The target is a bacterial DUF985 domain-containing protein. Its binding site combines strands, loops and helical residues, with exposed backbone beside a patch of nonpolar side chains.

Target sequence: MTKLAWTRVDSRFDLPNRGTERVFEVKDAAYWIKKLGLSVHPEGGYFVQTFKSAEMIQGAGLPDRYGGPRAFASFIYYLLESNDFSCLHRLKSDEVWHYYAGSSLTLFIIDERGNLLQKKLGNDPEKGQSFQVFIRHGHWFGAIVDDSGSFTLAGCTVAPGFEYEDFKLGNRRELVELFPEHRFIIERLTR

Starting design, a 64-residue minibinder: MTQRERDEERLRALANRLARRDYARNGGQMTPEQSRAYYALVAPPPGGPSVRERIAEARRLLAQ

Backbone model:
Amino acid sequence: MTKLAWTRVDSRFDLPNRGTERVFEVKDAAYWIKKLGLSVHPEGGYFVQTFKSAEMIQGAGLPDRYGGPRAFASFIYYLLESNDFSCLHRLKSDEVWHYYAGSSLTLFIIDERGNLLQKKLGNDPEKGQSFQVFIRHGHWFGAIVDDSGSFTLAGCTVAPGFEYEDFKLGNRRELVELFPEHRFIIERLTR
Amino acid sequence: MTQRERDEERLRALANRLARRDYARNGGQMTPEQSRAYYALVAPPPGGPSVRERIAEARRLLAQ
Repeated sequence: MTKLAWTRVDSRFDLPNRGTERVFEVKDAAYWIKKLGLSVHPEGGYFVQTFKSAEMIQGAGLPDRYGGPRAFASFIYYLLESNDFSCLHRLKSDEVWHYYAGSSLTLFIIDERGNLLQKKLGNDPEKGQSFQVFIRHGHWFGAIVDDSGSFTLAGCTVAPGFEYEDFKLGNRRELVELFPEHRFIIERLTR
Repeated sequence: MTQRERDEERLRALANRLARRDYARNGGQMTPEQSRAYYALVAPPPGGPSVRERIAEARRLLAQ
């Protein structure tokens, strides 16, 4: 059974317990993990692949960095809890993160020049959050859920579609050697 | 719940056990070889092994 949390809205009554508060069903991480059939992700968090195009782009139609054909695109659900993090990793393909539920999440990105960027995924533009965050291929990136005791549910689109050979998990020692000025965040986002 | 859905739930449970075991053996991460095998279980390519074939493979890996 999904765990339900009560969210209190303003009361307009000095009354007993009938009708003065509205109760909203708040779905927690455990609900989404079960409902969406999520599995543990090697980088951290949970995921499930929901789509991978059956049509393929042949190597001649792809940038030289690919070692063979690729699907047009692949999609996952991704869930991260605040007691975990998405380890720094890199893809050969571009990726877009889409916010669905929960806390905002901060993406930490080391670009091709070695600059550390922070981008917030969430639903409140007044707090500098975006519903979508783009990650360019070749950049190192990881993530942290902003609210303690919470989670973020997102979608991730990878285009061209994901193949394991396109994915590289960050090694702490190697990344600190490459970007010593970012040692603190690298040590935070590697295992 | 359909038989397909039961099989998928079983696969997820086995895959999660495998990931937790490999994390415990390696100080909180998978090796590249373990990660490749894990992705083959939970995100197979189109036309890849059936759910039942992947359940069998997950059990084989857990027995190691």

The patch includes target Val40, Pro42, Phe47, Phe162 and Tyr164. The binder's second helix covers it, while its first helix meets the target from Gly37 to His41 and a loop reaches target Lys52. All structures and outcomes here are computed predictions, not experimental measurements.

## Variant 1: N16W and Y39W

The variant with N16W and Y39W is predicted to be a weaker binder than the starting design. Binder Asn16, in the first helix, hydrogen bonds to the backbone of target Val40. Binder Tyr39, in the second, hydrogen bonds to target His41 and nestles among Pro42, Phe47, Phe162 and Tyr164. The double mutant cannot be placed reliably. Crowding is plausible, though neither tryptophan can be blamed alone.

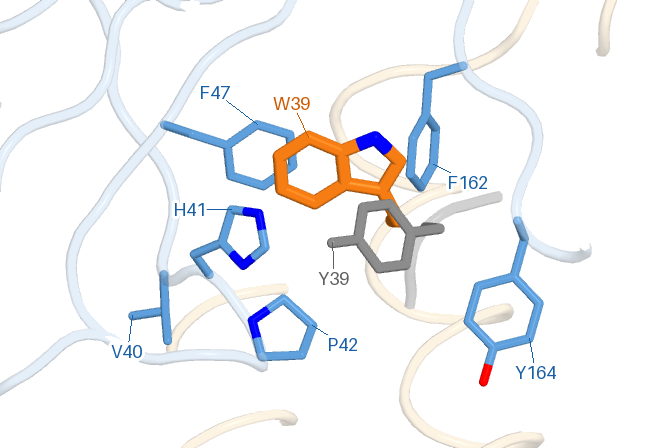
Y39W overlaid on the earlier pose, with the old side chain gray, the new one orange, and target residues including His41, Phe47 and Tyr164 blue. Here and below, any dashes link polar atoms that lie close in one sampled model; a bond that most other predictions lack is treated as absent in the text.

## Variant 2: Y39N

Bottom line on Y39N: poorer predicted binding. No dependable binding geometry emerges. Asparagine can form hydrogen bonds, but it is probably too small and polar to replace a ring among the target's aromatic residues.

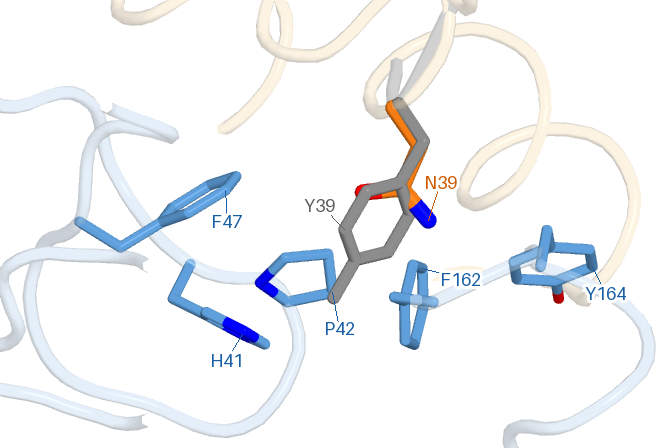
Y39N overlaid on the earlier pose, near target His41, Pro42, Phe47, Phe162 and Tyr164.

## Variant 3: E9R

Following E9R, predicted binding is essentially unaltered. Neither glutamate nor arginine at this first-helix position keeps a lasting contact with the target, which may be why reversing the charge matters little. The mutation is not kept.

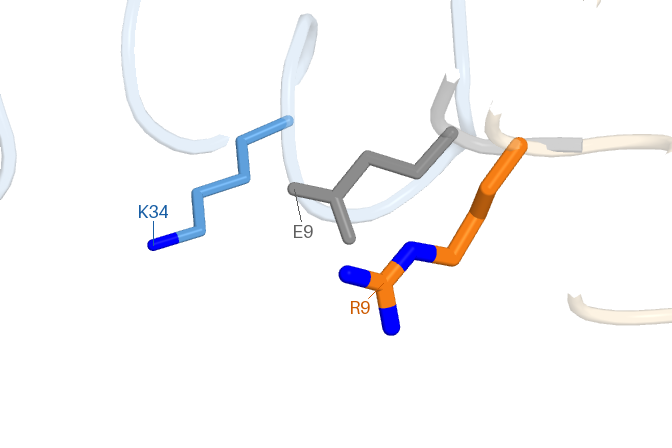
E9R shown with target Lys34.

## Variant 4: S35T

S35T is expected to leave binding about as it is. Binder Ser35, in the second helix, rests against target Tyr164, and threonine reaches Pro42 as well. The added methyl group apparently contributes too little to matter, so the starting sequence remains the working design.

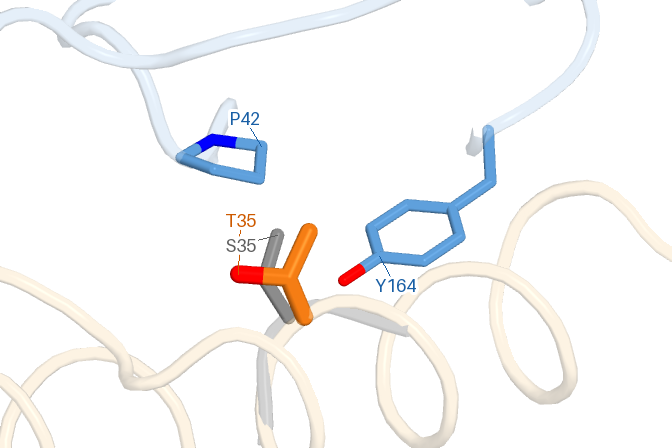
S35T beside target Pro42 and Tyr164.

## Variant 5: Y38D

With Y38D, the working design becomes a weaker predicted binder. Binder Tyr38, in the second helix, hydrogen bonds to the backbone of target Val40 and lies against Val40 and Pro42. With aspartate, the binder's placement is uncertain. A short, charged side chain probably supplies neither the reach nor the nonpolar surface of tyrosine.

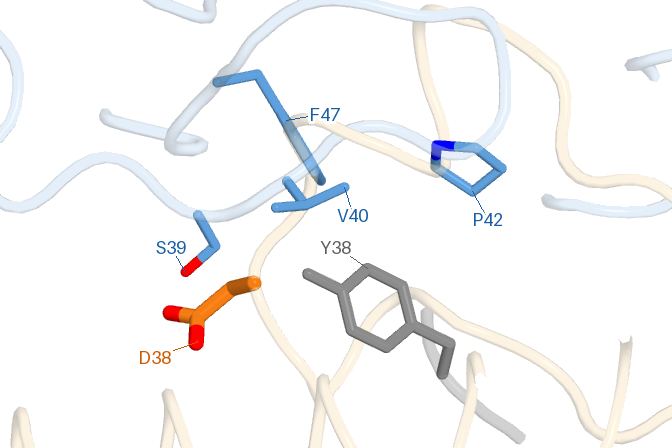
Y38D overlaid on the earlier pose, near target Ser39, Val40, Pro42 and Phe47.

## Variant 6: S35L and A37D

Bottom line on S35L with A37D: improved predicted binding. Binder position 35 trades its contact with target Tyr164 for Pro42 and Phe167, nonpolar partners well suited to leucine. Position 37, on the same helix, has no persistent contact before or after. Backbone hydrogen bonds from binder Gly28 to target Arg191 and from binder Pro32 to target Tyr164 are lost. Better hydrophobic burial may outweigh those losses, but the effects of the two mutations are not separated. Both enter the working design.

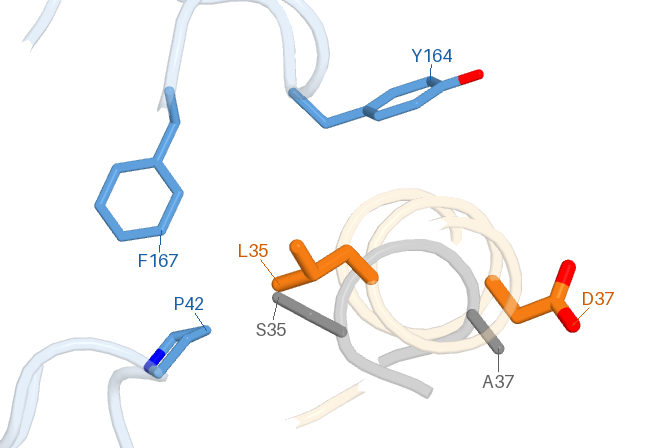
S35L and A37D with target Pro42, Tyr164 and Phe167.

## Variant 7: L35K

Following L35K, predicted binding is reduced. Binder Leu35 sits against target Pro42 and Phe167, whereas the lysine variant has no trustworthy docked arrangement. Bringing a charge onto this nonpolar surface is likely costly. Leucine stays.

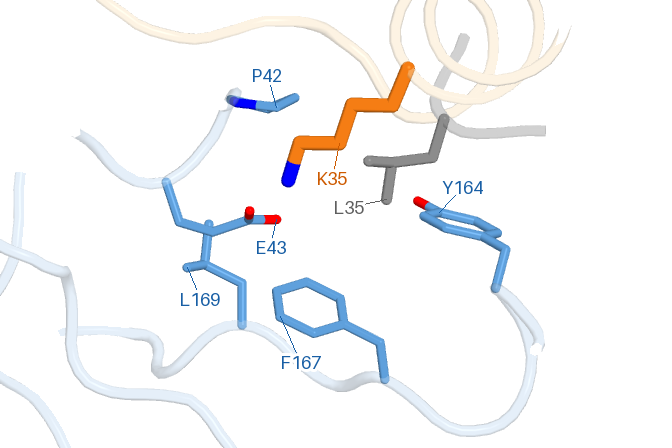
L35K with target Pro42, Glu43, Tyr164, Phe167 and Leu169.

## Variant 8: Q29I and V42Y

Q29I with V42Y is expected to weaken binding greatly. In the working design, loop residue Gln29 touches target Leu169, and second-helix Val42 fits against target Ser39 and Phe47. How the variant docks is unclear. Tyrosine may be too large for the valine's space, but the loop mutation could also be responsible.

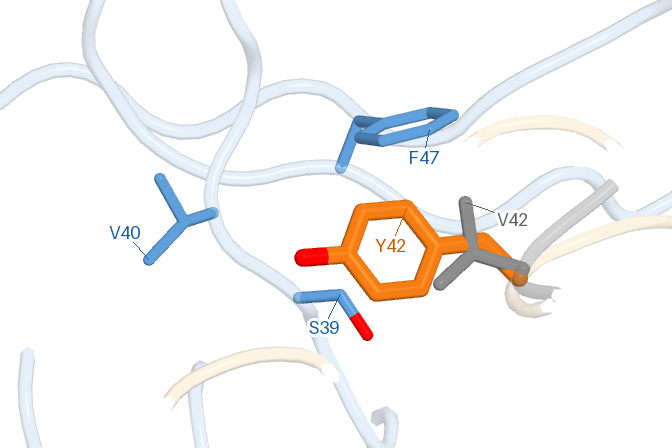
V42Y overlaid on the earlier pose, near target Ser39, Val40 and Phe47.

## Variant 9: Q29F

The Q29F variant is modelled as a weaker binder than the working design. Binder Gln29 leans on target Leu169, but phenylalanine only grazes it. The rigid ring seems unable to take advantage of that nonpolar neighbour from this loop position.

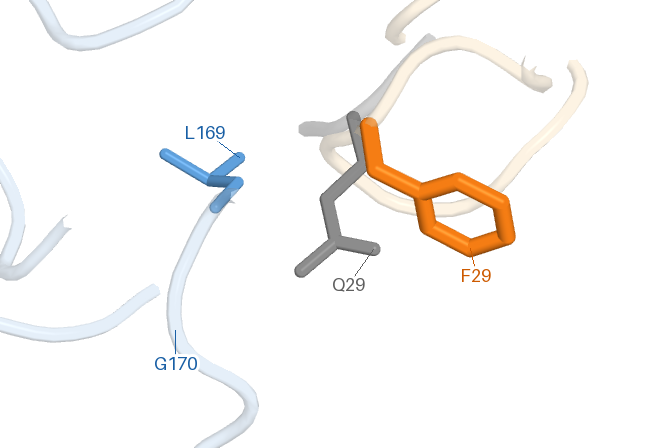
Q29F near target Leu169 and Gly170.

## Variant 10: Y38L and A43E

Bottom line on Y38L with A43E: far poorer predicted binding. The variant's contacts cannot be assigned with confidence. Leucine lacks the hydroxyl that binder Tyr38 offers the backbone of target Val40, and glutamate adds bulk and charge where binder Ala43, in a loop, meets target Gln49. Either change, or both, could account for the drop.

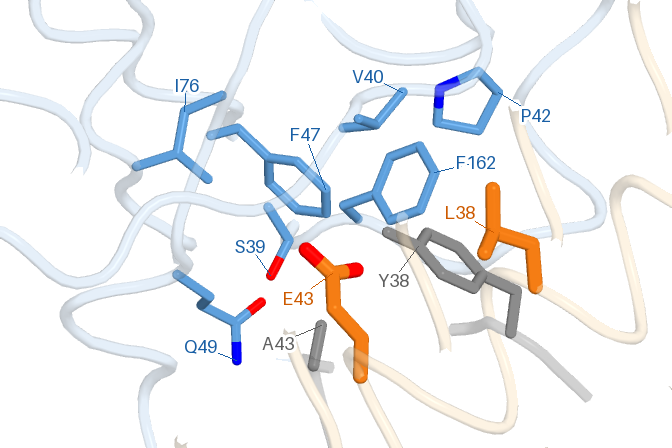
Y38L and A43E with target residues including Val40, Pro42, Phe47 and Gln49.

## Variant 11: Y39F

Following Y39F, predicted binding is enhanced. Binder position 39 gives up its hydrogen bond to target His41, retains Pro42, Phe47, Phe162 and Tyr164, and gains Phe167. Together with the asparagine result, this suggests that the ring is what matters, and that the hydroxyl's bond may not repay the cost of removing it from water. Y39F is carried forward.

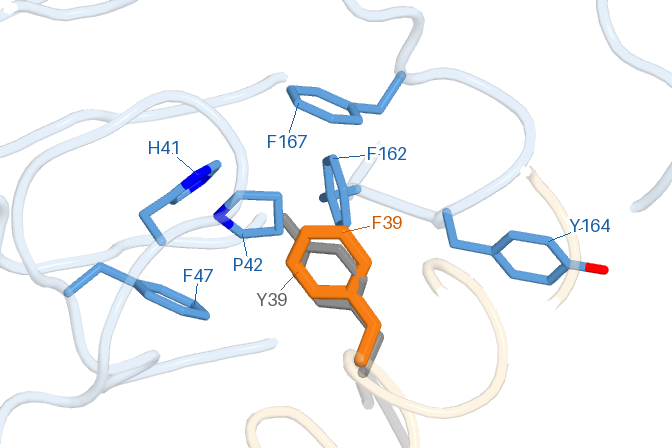
Y39F among target His41, Pro42, Phe47, Phe162, Tyr164 and Phe167.

## Variant 12: N16S

N16S is expected to improve binding. Binder Asn16 touches target Val40 and hydrogen bonds to its backbone, while serine holds no regular contact. Elsewhere, binder Pro46 gains target Ala54, as binder Ala19 and Tyr23 lose target Val40 and Pro42, respectively. The binder may settle a little differently, but the contacts do not explain the gain. N16S joins the working design.

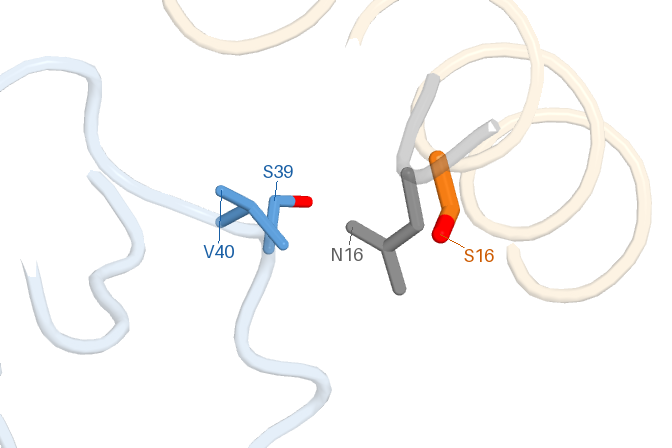
N16S near target Ser39 and Val40.

## Variant 13: Q29R

With Q29R, the working design becomes a much weaker predicted binder. Binder Gln29 now only brushes target Gly170, and arginine finds no stable partner. Binder Leu35 also loses target Phe167, so the loop mutation may disturb how the neighbouring helix sits.

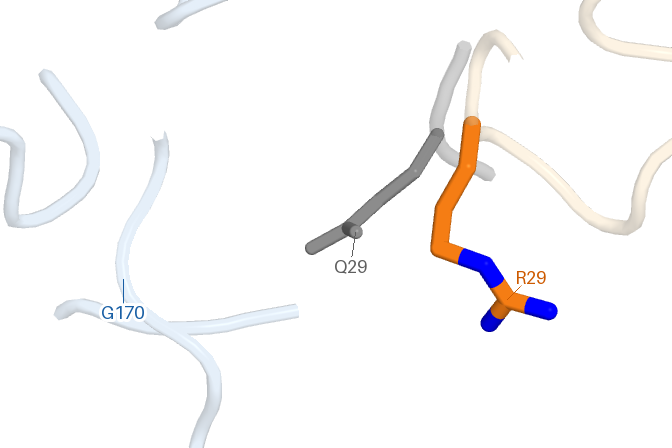
Q29R near target Gly170.

## Variant 14: P32E

Bottom line on P32E: poorer predicted binding. Binder Pro32 has marginal contact with target Tyr164, and glutamate has none that persists. That small loss explains little, though proline may help shape the beginning of the second helix.

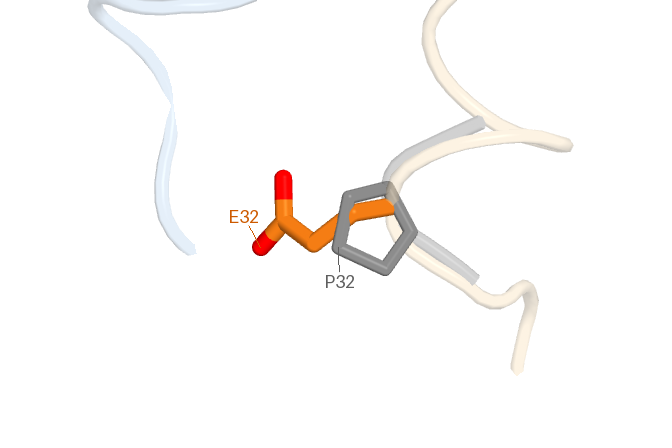
P32E, with no target residue close enough to be drawn.

## Variant 15: M30V and R36F

Following M30V and R36F, predicted binding is sharply reduced. Binder Met30, in the loop, contacts target Pro42, and second-helix Arg36 lies along target Tyr164. The variant docks differently, with binder Val30 disengaged and Phe36 against target Val40 and Pro42. The shorter loop side chain, the new ring or both may drive this rearrangement.

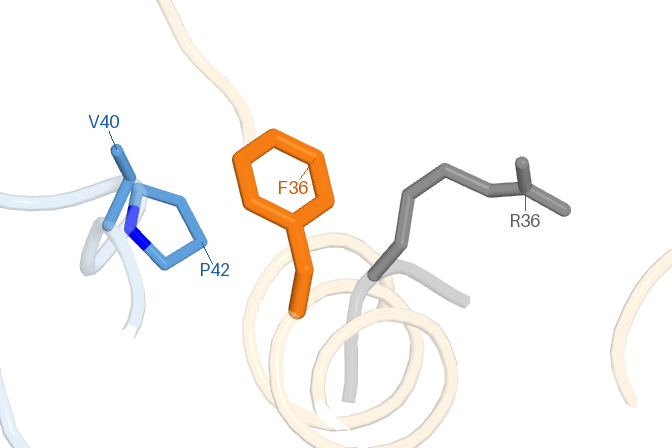
R36F with the old binder overlaid on the new pose, near target Val40 and Pro42.

## Variant 16: R12K

R12K is expected to weaken binding greatly. Binder Arg12, in the first helix, lies against target Gly37, whereas lysine only skims Gly37 and Ser39. Since the charge is unchanged, arginine's reach or its flat guanidinium group probably matters. Arginine stays.

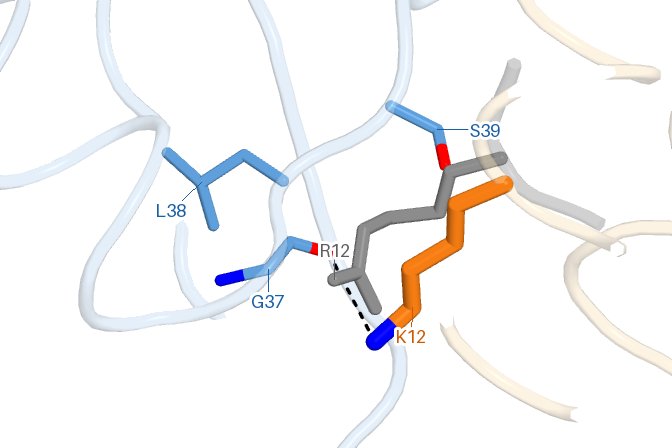
R12K near target Gly37, Leu38 and Ser39.

## Variant 17: P45D

The P45D variant is predicted to be a stronger binder than the working design. Binder Pro45, in the loop after the second helix, hardly reaches target Lys52, while aspartate forms a salt bridge with it. That attraction appears to outweigh repulsion from nearby target Glu163. P45D is kept.

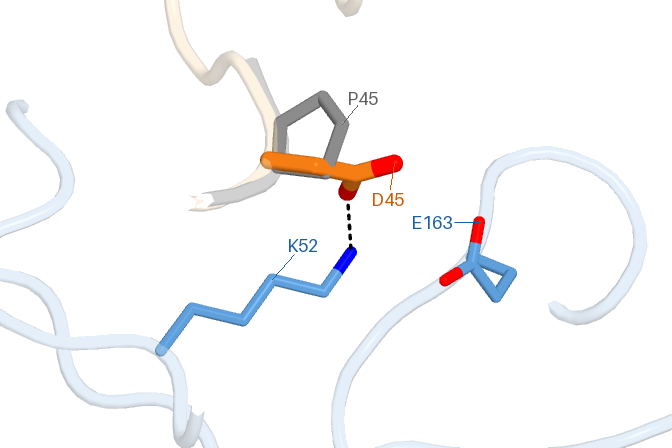
P45D with target Lys52 and Glu163.

## What the predictions favor

The best design overall carries N16S, S35L, A37D, Y39F and P45D. It is predicted to bind far better than the starting design, and its interface is modelled with confidence.

Final sequence: MTQRERDEERLRALASRLARRDYARNGGQMTPEQLRDYFALVAPDPGGPSVRERIAEARRLLAQ

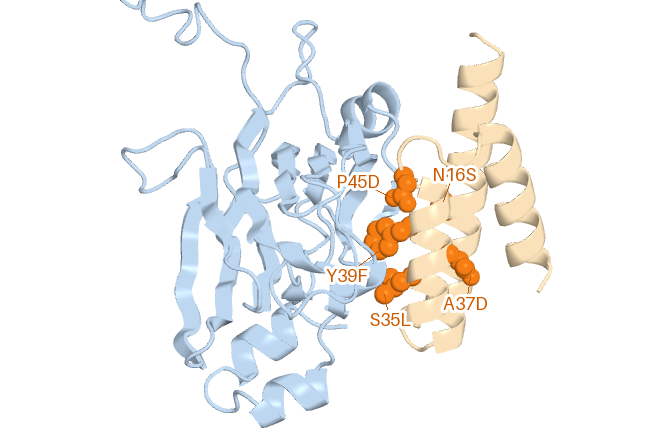
The final complex, with the target pale blue, the binder pale orange and the side chains that differ from the start as orange spheres.

The predictions favor a second helix that presents fitted, largely nonpolar side chains to the target's central patch. Binder position 39 does best with phenylalanine against target Pro42, Phe47 and Phe162. Position 38 favors tyrosine, which combines ring contact with a hydrogen bond to the backbone of target Val40. Leucine at 35 suits target Pro42 and Phe167, although its predicted benefit is seen only alongside binder Asp37.

Around this core, the favored binder has arginine at 12 against target Gly37, a small serine at 16, and aspartate at 45 paired with target Lys52. It retains Gln29 and Pro32 despite their light contacts. Keeping binder Met30, Arg36, Val42 and Ala43 is also favored, though that evidence comes only from paired mutations.

The predictions argue against lysine at binder positions 12 or 35, short polar or charged replacements for the rings at 38 and 39, and phenylalanine or arginine at 29. More tentatively, they disfavor extra bulk at 16, 39, 42 and 43.